Point mutations in a nanobody against a bacterial HNH domain-containing protein

The target is an HNH domain-containing protein from bacteria, and the binder is a nanobody (VHH). Residues are numbered sequentially along each chain shown.

Target sequence: MSKKKALRAAFREAVFSRAKHRCECCGVAGFDRQAGSGNGVPLDAHHIEDRHTFAHGGYVLENGIAVCDDCHLKAEAYHMNREPEPGFWPHELYAKIGSSHADALAADAEHAERPSTN

Starting nanobody: QVQLQESGGGLVQAGGSLRLSCAASGRTEIIAIMGWFRQAPGKEREFVAAIRLSLGSTKYVDSVKGRFTISRDNSKNTVYLEMNSLKPEDTAVYYCGASYQLILEGLKESDFAYWGQGTQVTVSS

Structure prediction before any mutation:
């Protein structure tokens, strides 16, 4: 398994565990879409700010939010056209998980300074 | 998977000091908060202190403020609890925990996904 694939898997697992397998926007119960099946609706681990804006890849909990399909579409509008509906701006999504863009940048930088993953 | 290993517990006289350590191993890049809880016999496990690993911000239960200091050394994946001015009521098993949560306020036992085995701290009068 490549290092990037392993990081993405760990990131998804951590986001869904923090979220207790619920959409962090609307609260609907779900399961990791990449698990194939489960109770409730499929969930994705959405990157609040684009990963390419992070110097070290951006696979940090501080930039990840669990979302159902409906909320995922609303959050994606920021990435597609920079005009999401109210409640789905990055600063609003960060607030839902107790984070900020500054926190996410700091976490990305700090992870680059840690020992290699085991 | 994250594994946590506590060390540094022991017997100490009232007014003394101890330093607890918690070394994390495994997929440590996915945890955001590490902290300490303690449990005296017949009591619920209670929050003592926690630290956000990336930012270094901290939270303490009121009864230990000014006496205990939590710190981290991310290059060693280790968190420390410096306990000074120890009192007999600090006697407990101290548990290290790790959490995916990002918010320090209102942390409960159920917010921690990983736990160490515990280390005994005994403060004699």
């Amino acid at each position: 398994m490549s290092k990037k694939k392993a990081l993405r898997a760990a990131f998804r697992e951590a986001v869904f565990s923090r979220a207790k397998h619920r959409c962090e926007c609307c609260g609907v119960a779900g399961f990791d879409r990449q698990a194939g099946s489960g109770n409730g609706v499929p969930l994705d681990a959405h990157h609040i700010e684009d990963r390419h804006t992070f110097a070290h890849g951006g696979y940090v909990l501080e930039n990840g939010i669990a979302v159902c399909d409906d909320c995922h579409l609303k959050a994606e509008a920021y990435h597609m056209n920079r005009e999401p509906e109210p409640g789905f701006w990055p600063h609003e999504l960060y607030a839902k998980i107790g984070s900020s863009h500054a926190d996410a940048l700091a976490a990305d930088a700090e992870h680059a300074e840690r020992p290699s993953t085991n | 998977q994250v594994q946590l290993q506590e060390s540094g517990g022991g017997l100490v006289q009232a007014g003394g000091s101890l330093r607890l350590s918690c070394a994390a191993s495994g997929r440590t890049e996915i945890i955001a908060i590490m902290g300490w809880f303690r449990q005296a016999p017949g009591k619920e496990r209670e929050f003592v202190a926690a630290i956000r690993l990336s930012l270094g911000s901290t939270k303490y239960v009121d009864s230990v403020k000014g006496r205990f200091t939590i710190s981290r050394d991310n290059s060693k994946n280790t968190v420390y609890l410096e306990m000074n001015s120890l009192k007999p009521e600090d006697t407990a098993v101290y548990y290290c925990g790790a959490s995916y949560q990002l918010i320090l306020e209102g942390l409960k036992e159920s917010d921690f996904a990983y736990w160490g085995q515990g280390t005994q701290v005994t403060v004699s009068s």

All structures and outcomes here come from computation; nothing was measured at the bench, and whether any of these designs really binds is unknown.

The first trial puts isoleucine in place of Glu29 (CDR1), lysine in place of Leu53 (CDR2) and methionine in place of Leu102 (CDR3). The result is a predicted loss, so the starting design remains the template, meaning the best design so far. The backbone of Glu29 hydrogen-bonds to target His111, and its side chain rests on target Thr117; Ile29 only packs against His111. The neighboring backbone bond from Thr28 to target Arg114 also goes. Position 53 has almost no contact either way, and Met102 keeps Leu102's contacts with target Leu61, Glu62 and Ile97 while adding Ser99. The lost CDR1 hydrogen bonds may explain the result, but the three changes can't be separated.

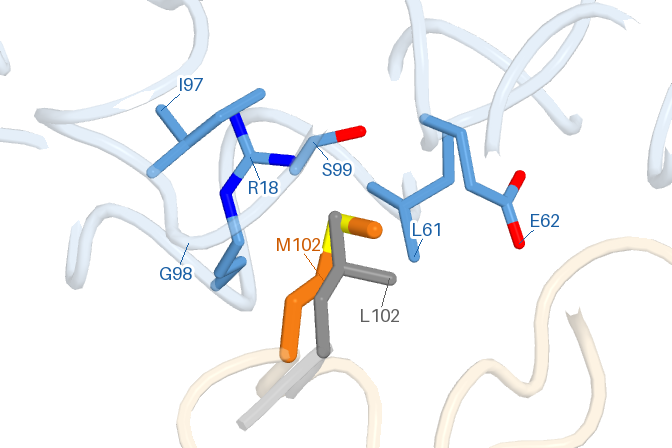
Leucine 102 replaced by methionine, near target Leu61, Glu62, Ile97 and Ser99 (old side chain gray, new one orange, target residues blue). Only one of the repeated predictions is pictured each time, with dashes for its possible hydrogen bonds; some don't hold up in repeat predictions, and the text doesn't count them.

Next comes a single mutation in CDR2, methionine in place of Leu55. It leaves the computed affinity about where it was, and the template is kept. Both side chains pack on target Asp103. Leucine and methionine are both hydrophobic and similar in size, which probably explains the tie. Small gains nearby, such as a hydrogen bond from the Arg52 side chain to the backbone of target Gly98, don't change the ranking.

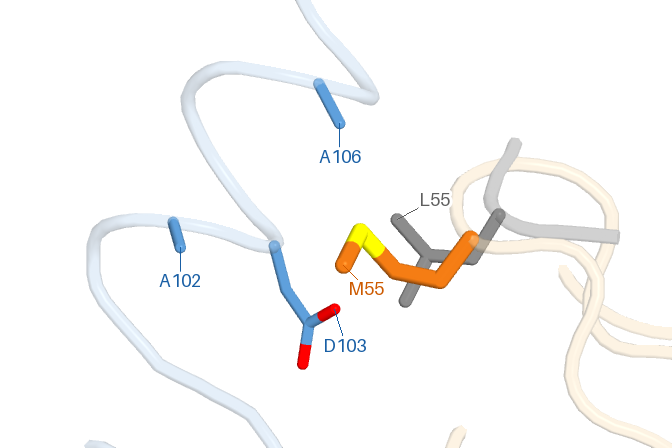
Leucine 55 replaced by methionine, near target Ala102, Asp103 and Ala106.

The following trial combines serine in place of Glu29, isoleucine in place of Tyr100 and phenylalanine in place of Gln101. The calculation strongly disfavors it, and the template stands. In the template, Tyr100 (CDR3) lies against target Ala14, Ser17, Arg18 and Leu61, while the Gln101 side chain hydrogen-bonds to the backbone of Arg18. The model can't place the variant reliably, so its new contacts are unknown. One likely factor is that phenylalanine has no polar group to replace glutamine's hydrogen bond.

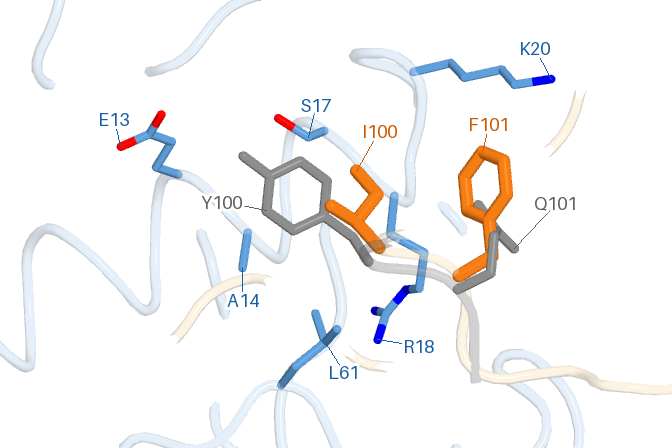
Tyrosine 100 replaced by isoleucine and glutamine 101 by phenylalanine, near target Ala14, Ser17, Arg18 and Leu61.

Now isoleucine replaces Gly26, lysine replaces Arg27 and proline replaces Arg52. This brings a large predicted loss and no change of template. Gly26 only grazes target Asn118, but Arg27 packs on target Ala10 and pairs with Glu13, and Arg52 forms a salt bridge with target Asp103. The variant has no dependable pose. Proline carries no charge to offer Asp103, which may be part of the problem, though the trial can't single it out.

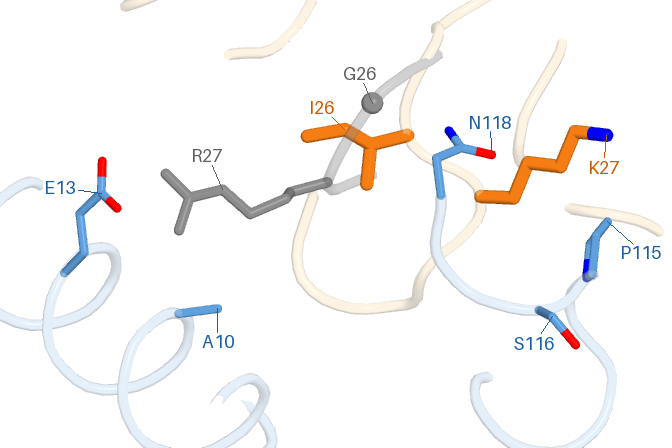
Arginine 27 replaced by lysine and glycine 26 by isoleucine, laid onto the earlier design's pose, near target Ala10, Glu13 and Asn118.

Threonine in place of Ile30 (CDR1) and arginine in place of Ile103 (CDR3) are tried together. This pair is expected to enhance affinity, and it becomes the new template. Thr30 still packs on target Ala10 and Ala14. Ile103 only packed on target Gly98; Arg103 keeps that contact, and its side chain also hydrogen-bonds to the backbone of Ala95. That extra polar contact is a plausible source of the gain, but the pair was not split here.

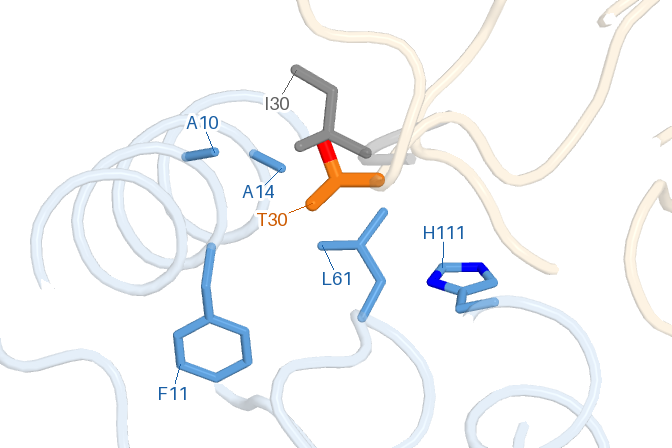
Isoleucine 30 replaced by threonine, near target Ala10, Phe11, Ala14, Leu61 and His111.

On this template, phenylalanine replaces Ile31 and tyrosine replaces Arg52. A large predicted loss follows, and neither mutation is carried forward. The backbone of Ile31 hydrogen-bonds to target Arg114, and Arg52 now forms its salt bridge with target Glu62. The variant's own contacts can't be read with any confidence. Tyrosine lacks the positive charge that pairs with Glu62, which could account for some of the drop.

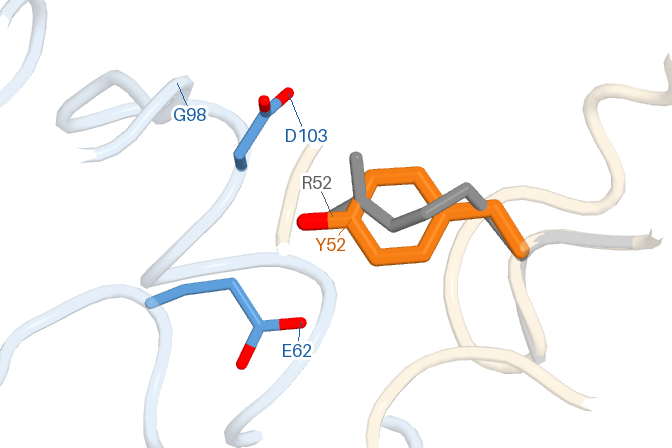
Arginine 52 replaced by tyrosine, laid onto the earlier design's pose, near target Glu62, Gly98 and Asp103.

Another triple follows: asparagine in place of Glu29, phenylalanine in place of Leu55 and leucine in place of Tyr114. The calculation sees no real difference, so the template is unchanged. The binder shifts on the target. Asn29 trades the backbone bond to His111 for side-chain hydrogen bonds to target Glu13 and the backbone of Ala10. The larger Phe55 reaches target Glu62, Asp103, Ala106 and Ala107, while Leu114 loses Tyr114's slight contact with Glu13. Against these gains, Ser54 gives up its hydrogen bond to target Glu110, so gains and losses may simply cancel.

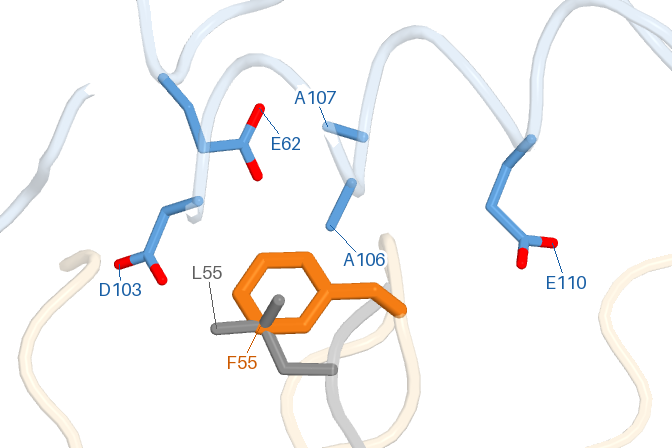
Leucine 55 replaced by phenylalanine, near target Glu62, Asp103, Ala106 and Ala107.

In CDR3, lysine now replaces Leu102, tyrosine replaces Ser110 and tryptophan replaces Asp111. The set is expected to reduce affinity greatly, and the template holds. Leu102 packs on target Leu61, Glu62 and Ile97, whereas Ser110 and Asp111 only just meet target Lys20. No trustworthy pose emerges for the variant. Lysine's charge suits the hydrophobic Leu61 and Ile97 poorly, a possible contributor among three changes.

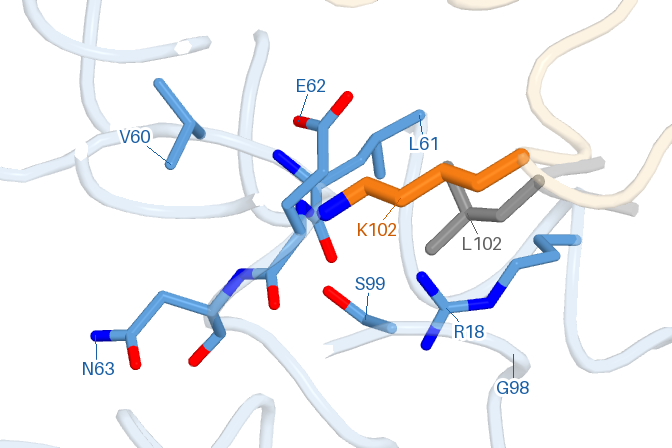
Leucine 102 replaced by lysine, laid onto the earlier design's pose, near target Leu61, Glu62 and Gly98.

Lysine in place of Leu102 appears again, this time with aspartate in place of Gly26 and lysine in place of Arg103. Again the predicted loss is large, and the template survives. Gly26 has only a faint contact with target Thr117, while Arg103 holds the Ala95 backbone and packs on Gly98. The pose is again unreliable. Lys102 is common to both failures, which fits a need for a hydrophobic side chain there without proving it.

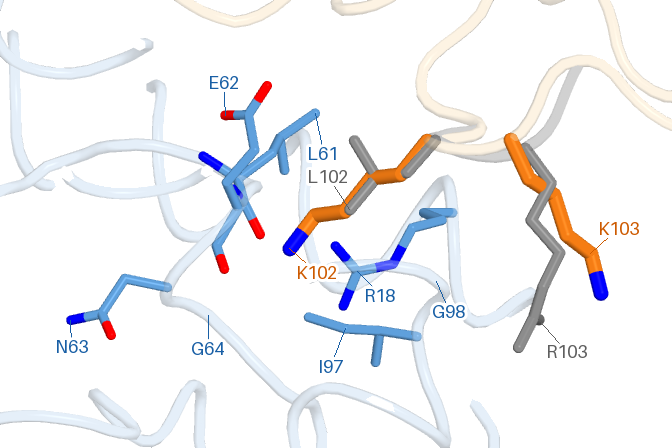
Leucine 102 and arginine 103 both replaced by lysine, laid onto the earlier design's pose, near target Leu61, Glu62, Ile97 and Gly98.

The next trial has aspartate in place of Thr28, leucine in place of Glu29 and arginine in place of Lys108. It gives a predicted gain, and all three mutations enter the template. Asp28 packs on target Ala10, and the backbone bond to target Arg114 now comes from Leu29 instead of residue 28. Residue 108 has no steady contact before or after. Meanwhile Arg27 loses its salt bridge with Glu13, and Thr30 its packing on Ala14. The contacts alone don't explain the improvement.

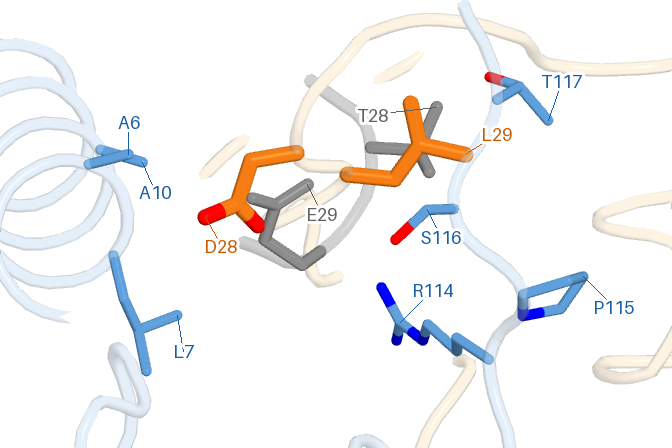
Glutamate 29 replaced by leucine and threonine 28 by aspartate, near target Ala10, Arg114 and Thr117.

Lysine in place of Arg27, glycine in place of Asp28 and tryptophan in place of Tyr100 are then combined. The calculation disfavors them by a wide margin, and the template stays. Trp100 keeps all four of Tyr100's packing contacts. In CDR1, Lys27 loses a slight contact with target Ser116 and Thr117, and Gly28 hardly meets Ala10. The Ile31 backbone bond to Arg114 disappears, as does the framework Asn77 side-chain bond to the backbone of target Pro115. Glycine's missing side chain may weaken this edge, but the trial doesn't isolate it.

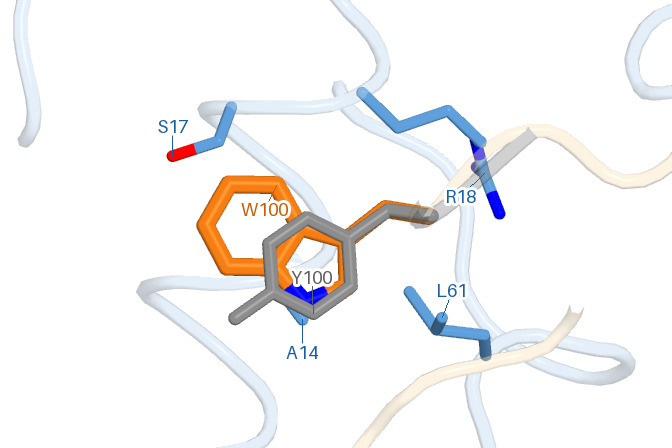
Tyrosine 100 replaced by tryptophan, near target Ala14, Ser17, Arg18 and Leu61.

A single mutation follows, isoleucine in place of Thr30, restoring the residue of the starting design. It is a predicted gain and becomes the template. Thr30 now has only light contacts in this region, whereas Ile30 packs on target Ala10, Phe11, Ala14, Leu61 and His111. The larger, more hydrophobic side chain probably suits this mostly nonpolar patch better.

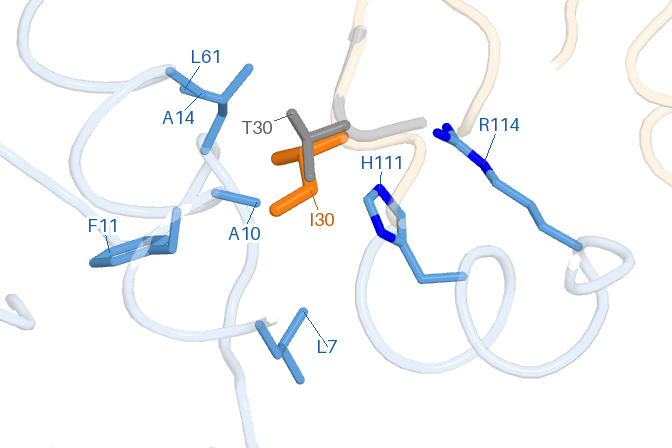
Threonine 30 replaced by isoleucine, near target Ala10, Phe11, Ala14, Leu61 and His111.

Arginine in place of Ser54 (CDR2) is tested alone. It is a predicted loss, so Ser54 stays in the template. Ser54 packs on target Ala107 and Glu110 and hydrogen-bonds to Glu110. Arg54 keeps the packing and forms salt bridges with Glu62 and Glu110, yet CDR1 suffers: the backbone bonds from Gly26 to Thr117 and from Ile31 to Arg114 vanish, and Ile30 no longer packs on His111. The bulk of arginine may disturb the fit more than its charge helps.

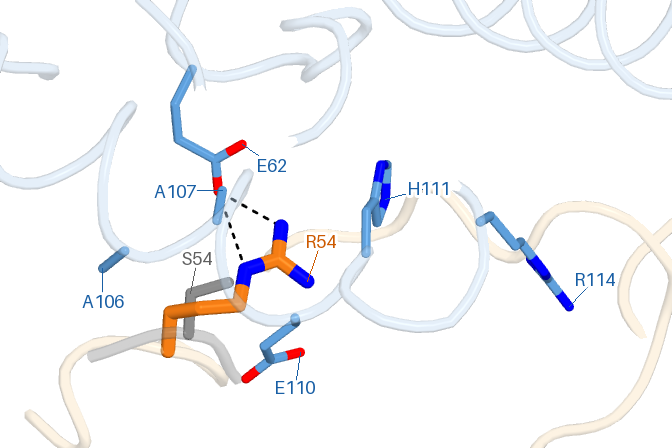
Serine 54 replaced by arginine, near target Glu62, Ala107, Glu110 and His111.

The same arginine in place of Ser54 returns with asparagine in place of Leu55. The predicted loss is now large, and the template is untouched. Arg54 pairs with target Glu62 and Asp103, but Asn55 lacks Leu55's contact with Asp103, and Ile30 comes away from Phe11, Ala14 and His111. Compared with Arg54 alone, adding Asn55 makes matters worse, perhaps because asparagine is smaller and more polar than leucine.

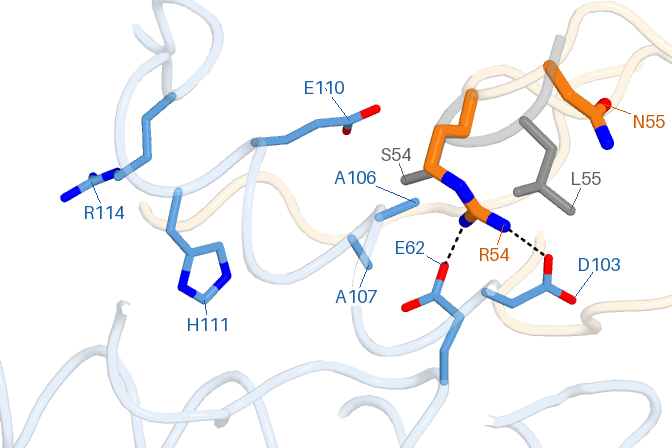
Serine 54 replaced by arginine and leucine 55 by asparagine, near target Glu62, Asp103, Ala107 and Glu110.

Back in CDR3, valine replaces Tyr100, isoleucine replaces Gln101 and asparagine replaces Asp111. The outcome is a predicted loss, with no change to the template. Val100 still touches the same four target residues as Tyr100, but Ile101 has lost the hydrogen bond to the Arg18 backbone, and Asn111 the salt bridge that Asp111 makes with Lys20. Arg103 also lets go of the Ala95 and Lys96 backbones. Fewer polar and charged contacts fit the result, without showing which mutation matters most.

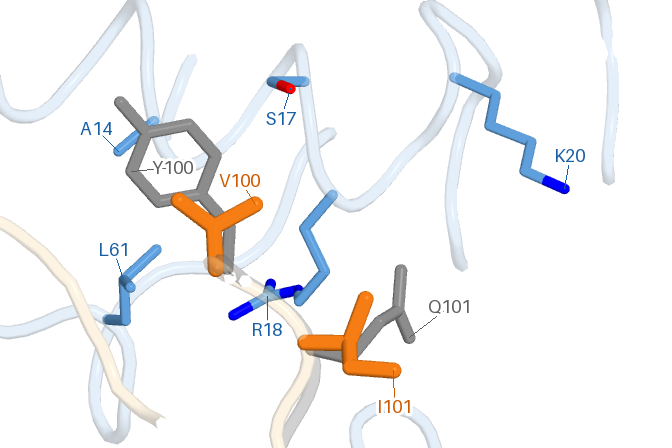
Tyrosine 100 replaced by valine and glutamine 101 by isoleucine, near target Ala14, Ser17, Arg18 and Leu61.

Finally, leucine in place of Ile31 is tried alone. For so small a mutation the predicted loss is large, and Ile31 is retained. The binder shifts: Leu31 packs on target Phe11, Ala14 and Val60, but the backbone bond to Arg114 is gone, Gly26 loses its bond to Thr117, and Ile30 leaves Ala10 and Phe11. The new hydrophobic packing apparently doesn't repay what is lost around it.

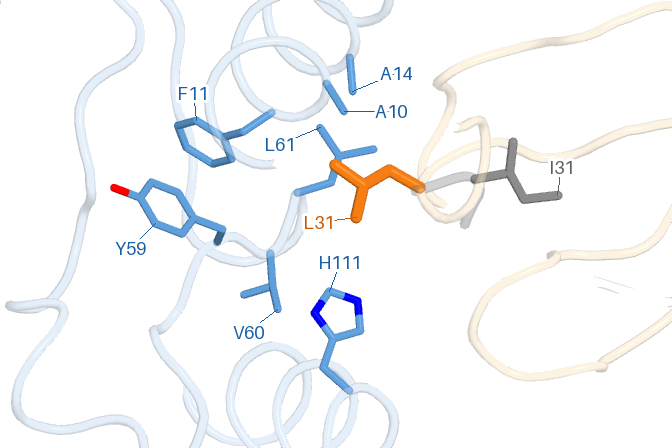
Isoleucine 31 replaced by leucine, near target Phe11, Ala14, Val60 and His111.

The overall best is therefore the template set by returning isoleucine to position 30, a large predicted gain over the starting design. It differs from the start by Asp28, Leu29, Arg103 and Arg108.

Final nanobody: QVQLQESGGGLVQAGGSLRLSCAASGRDLIIAIMGWFRQAPGKEREFVAAIRLSLGSTKYVDSVKGRFTISRDNSKNTVYLEMNSLKPEDTAVYYCGASYQLRLEGLRESDFAYWGQGTQVTVSS

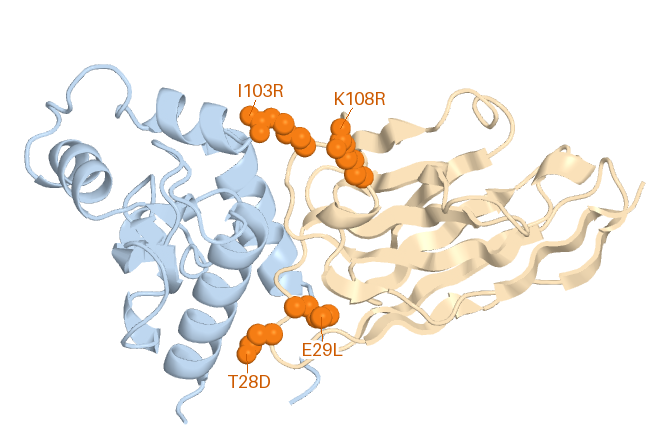
The whole final complex, with the target pale blue, the binder pale orange and the side chains that differ from the start as orange spheres.

What does this target want from a binder? In CDR1, the predictions favor isoleucine at 30 against the patch around target Ala10, Phe11 and Ala14, and isoleucine at 31, where even leucine is costly. Asp28 and Leu29 are favored as part of a set, so their separate value is unknown. In CDR2, keep a small side chain at 54, since arginine is disfavored there despite new salt bridges. Position 55 accepts leucine or methionine, and phenylalanine was tolerated in a combination; asparagine looks poor. Arg52 faces the acidic Glu62 and Asp103, and its uncharged replacements appeared only in sets with large predicted losses.

In CDR3, the predictions favor a hydrophobic residue at 102 and arginine at 103, and warn against lysine at 102, though it was never tested alone. Gln101 and Asp111 supply a hydrogen bond to the Arg18 backbone and a salt bridge to Lys20, and every set that replaced either one lost ground. Tyr100 is also best left alone for now: its replacements appeared only in losing sets, but tryptophan and valine kept its packing contacts, so its own importance remains open.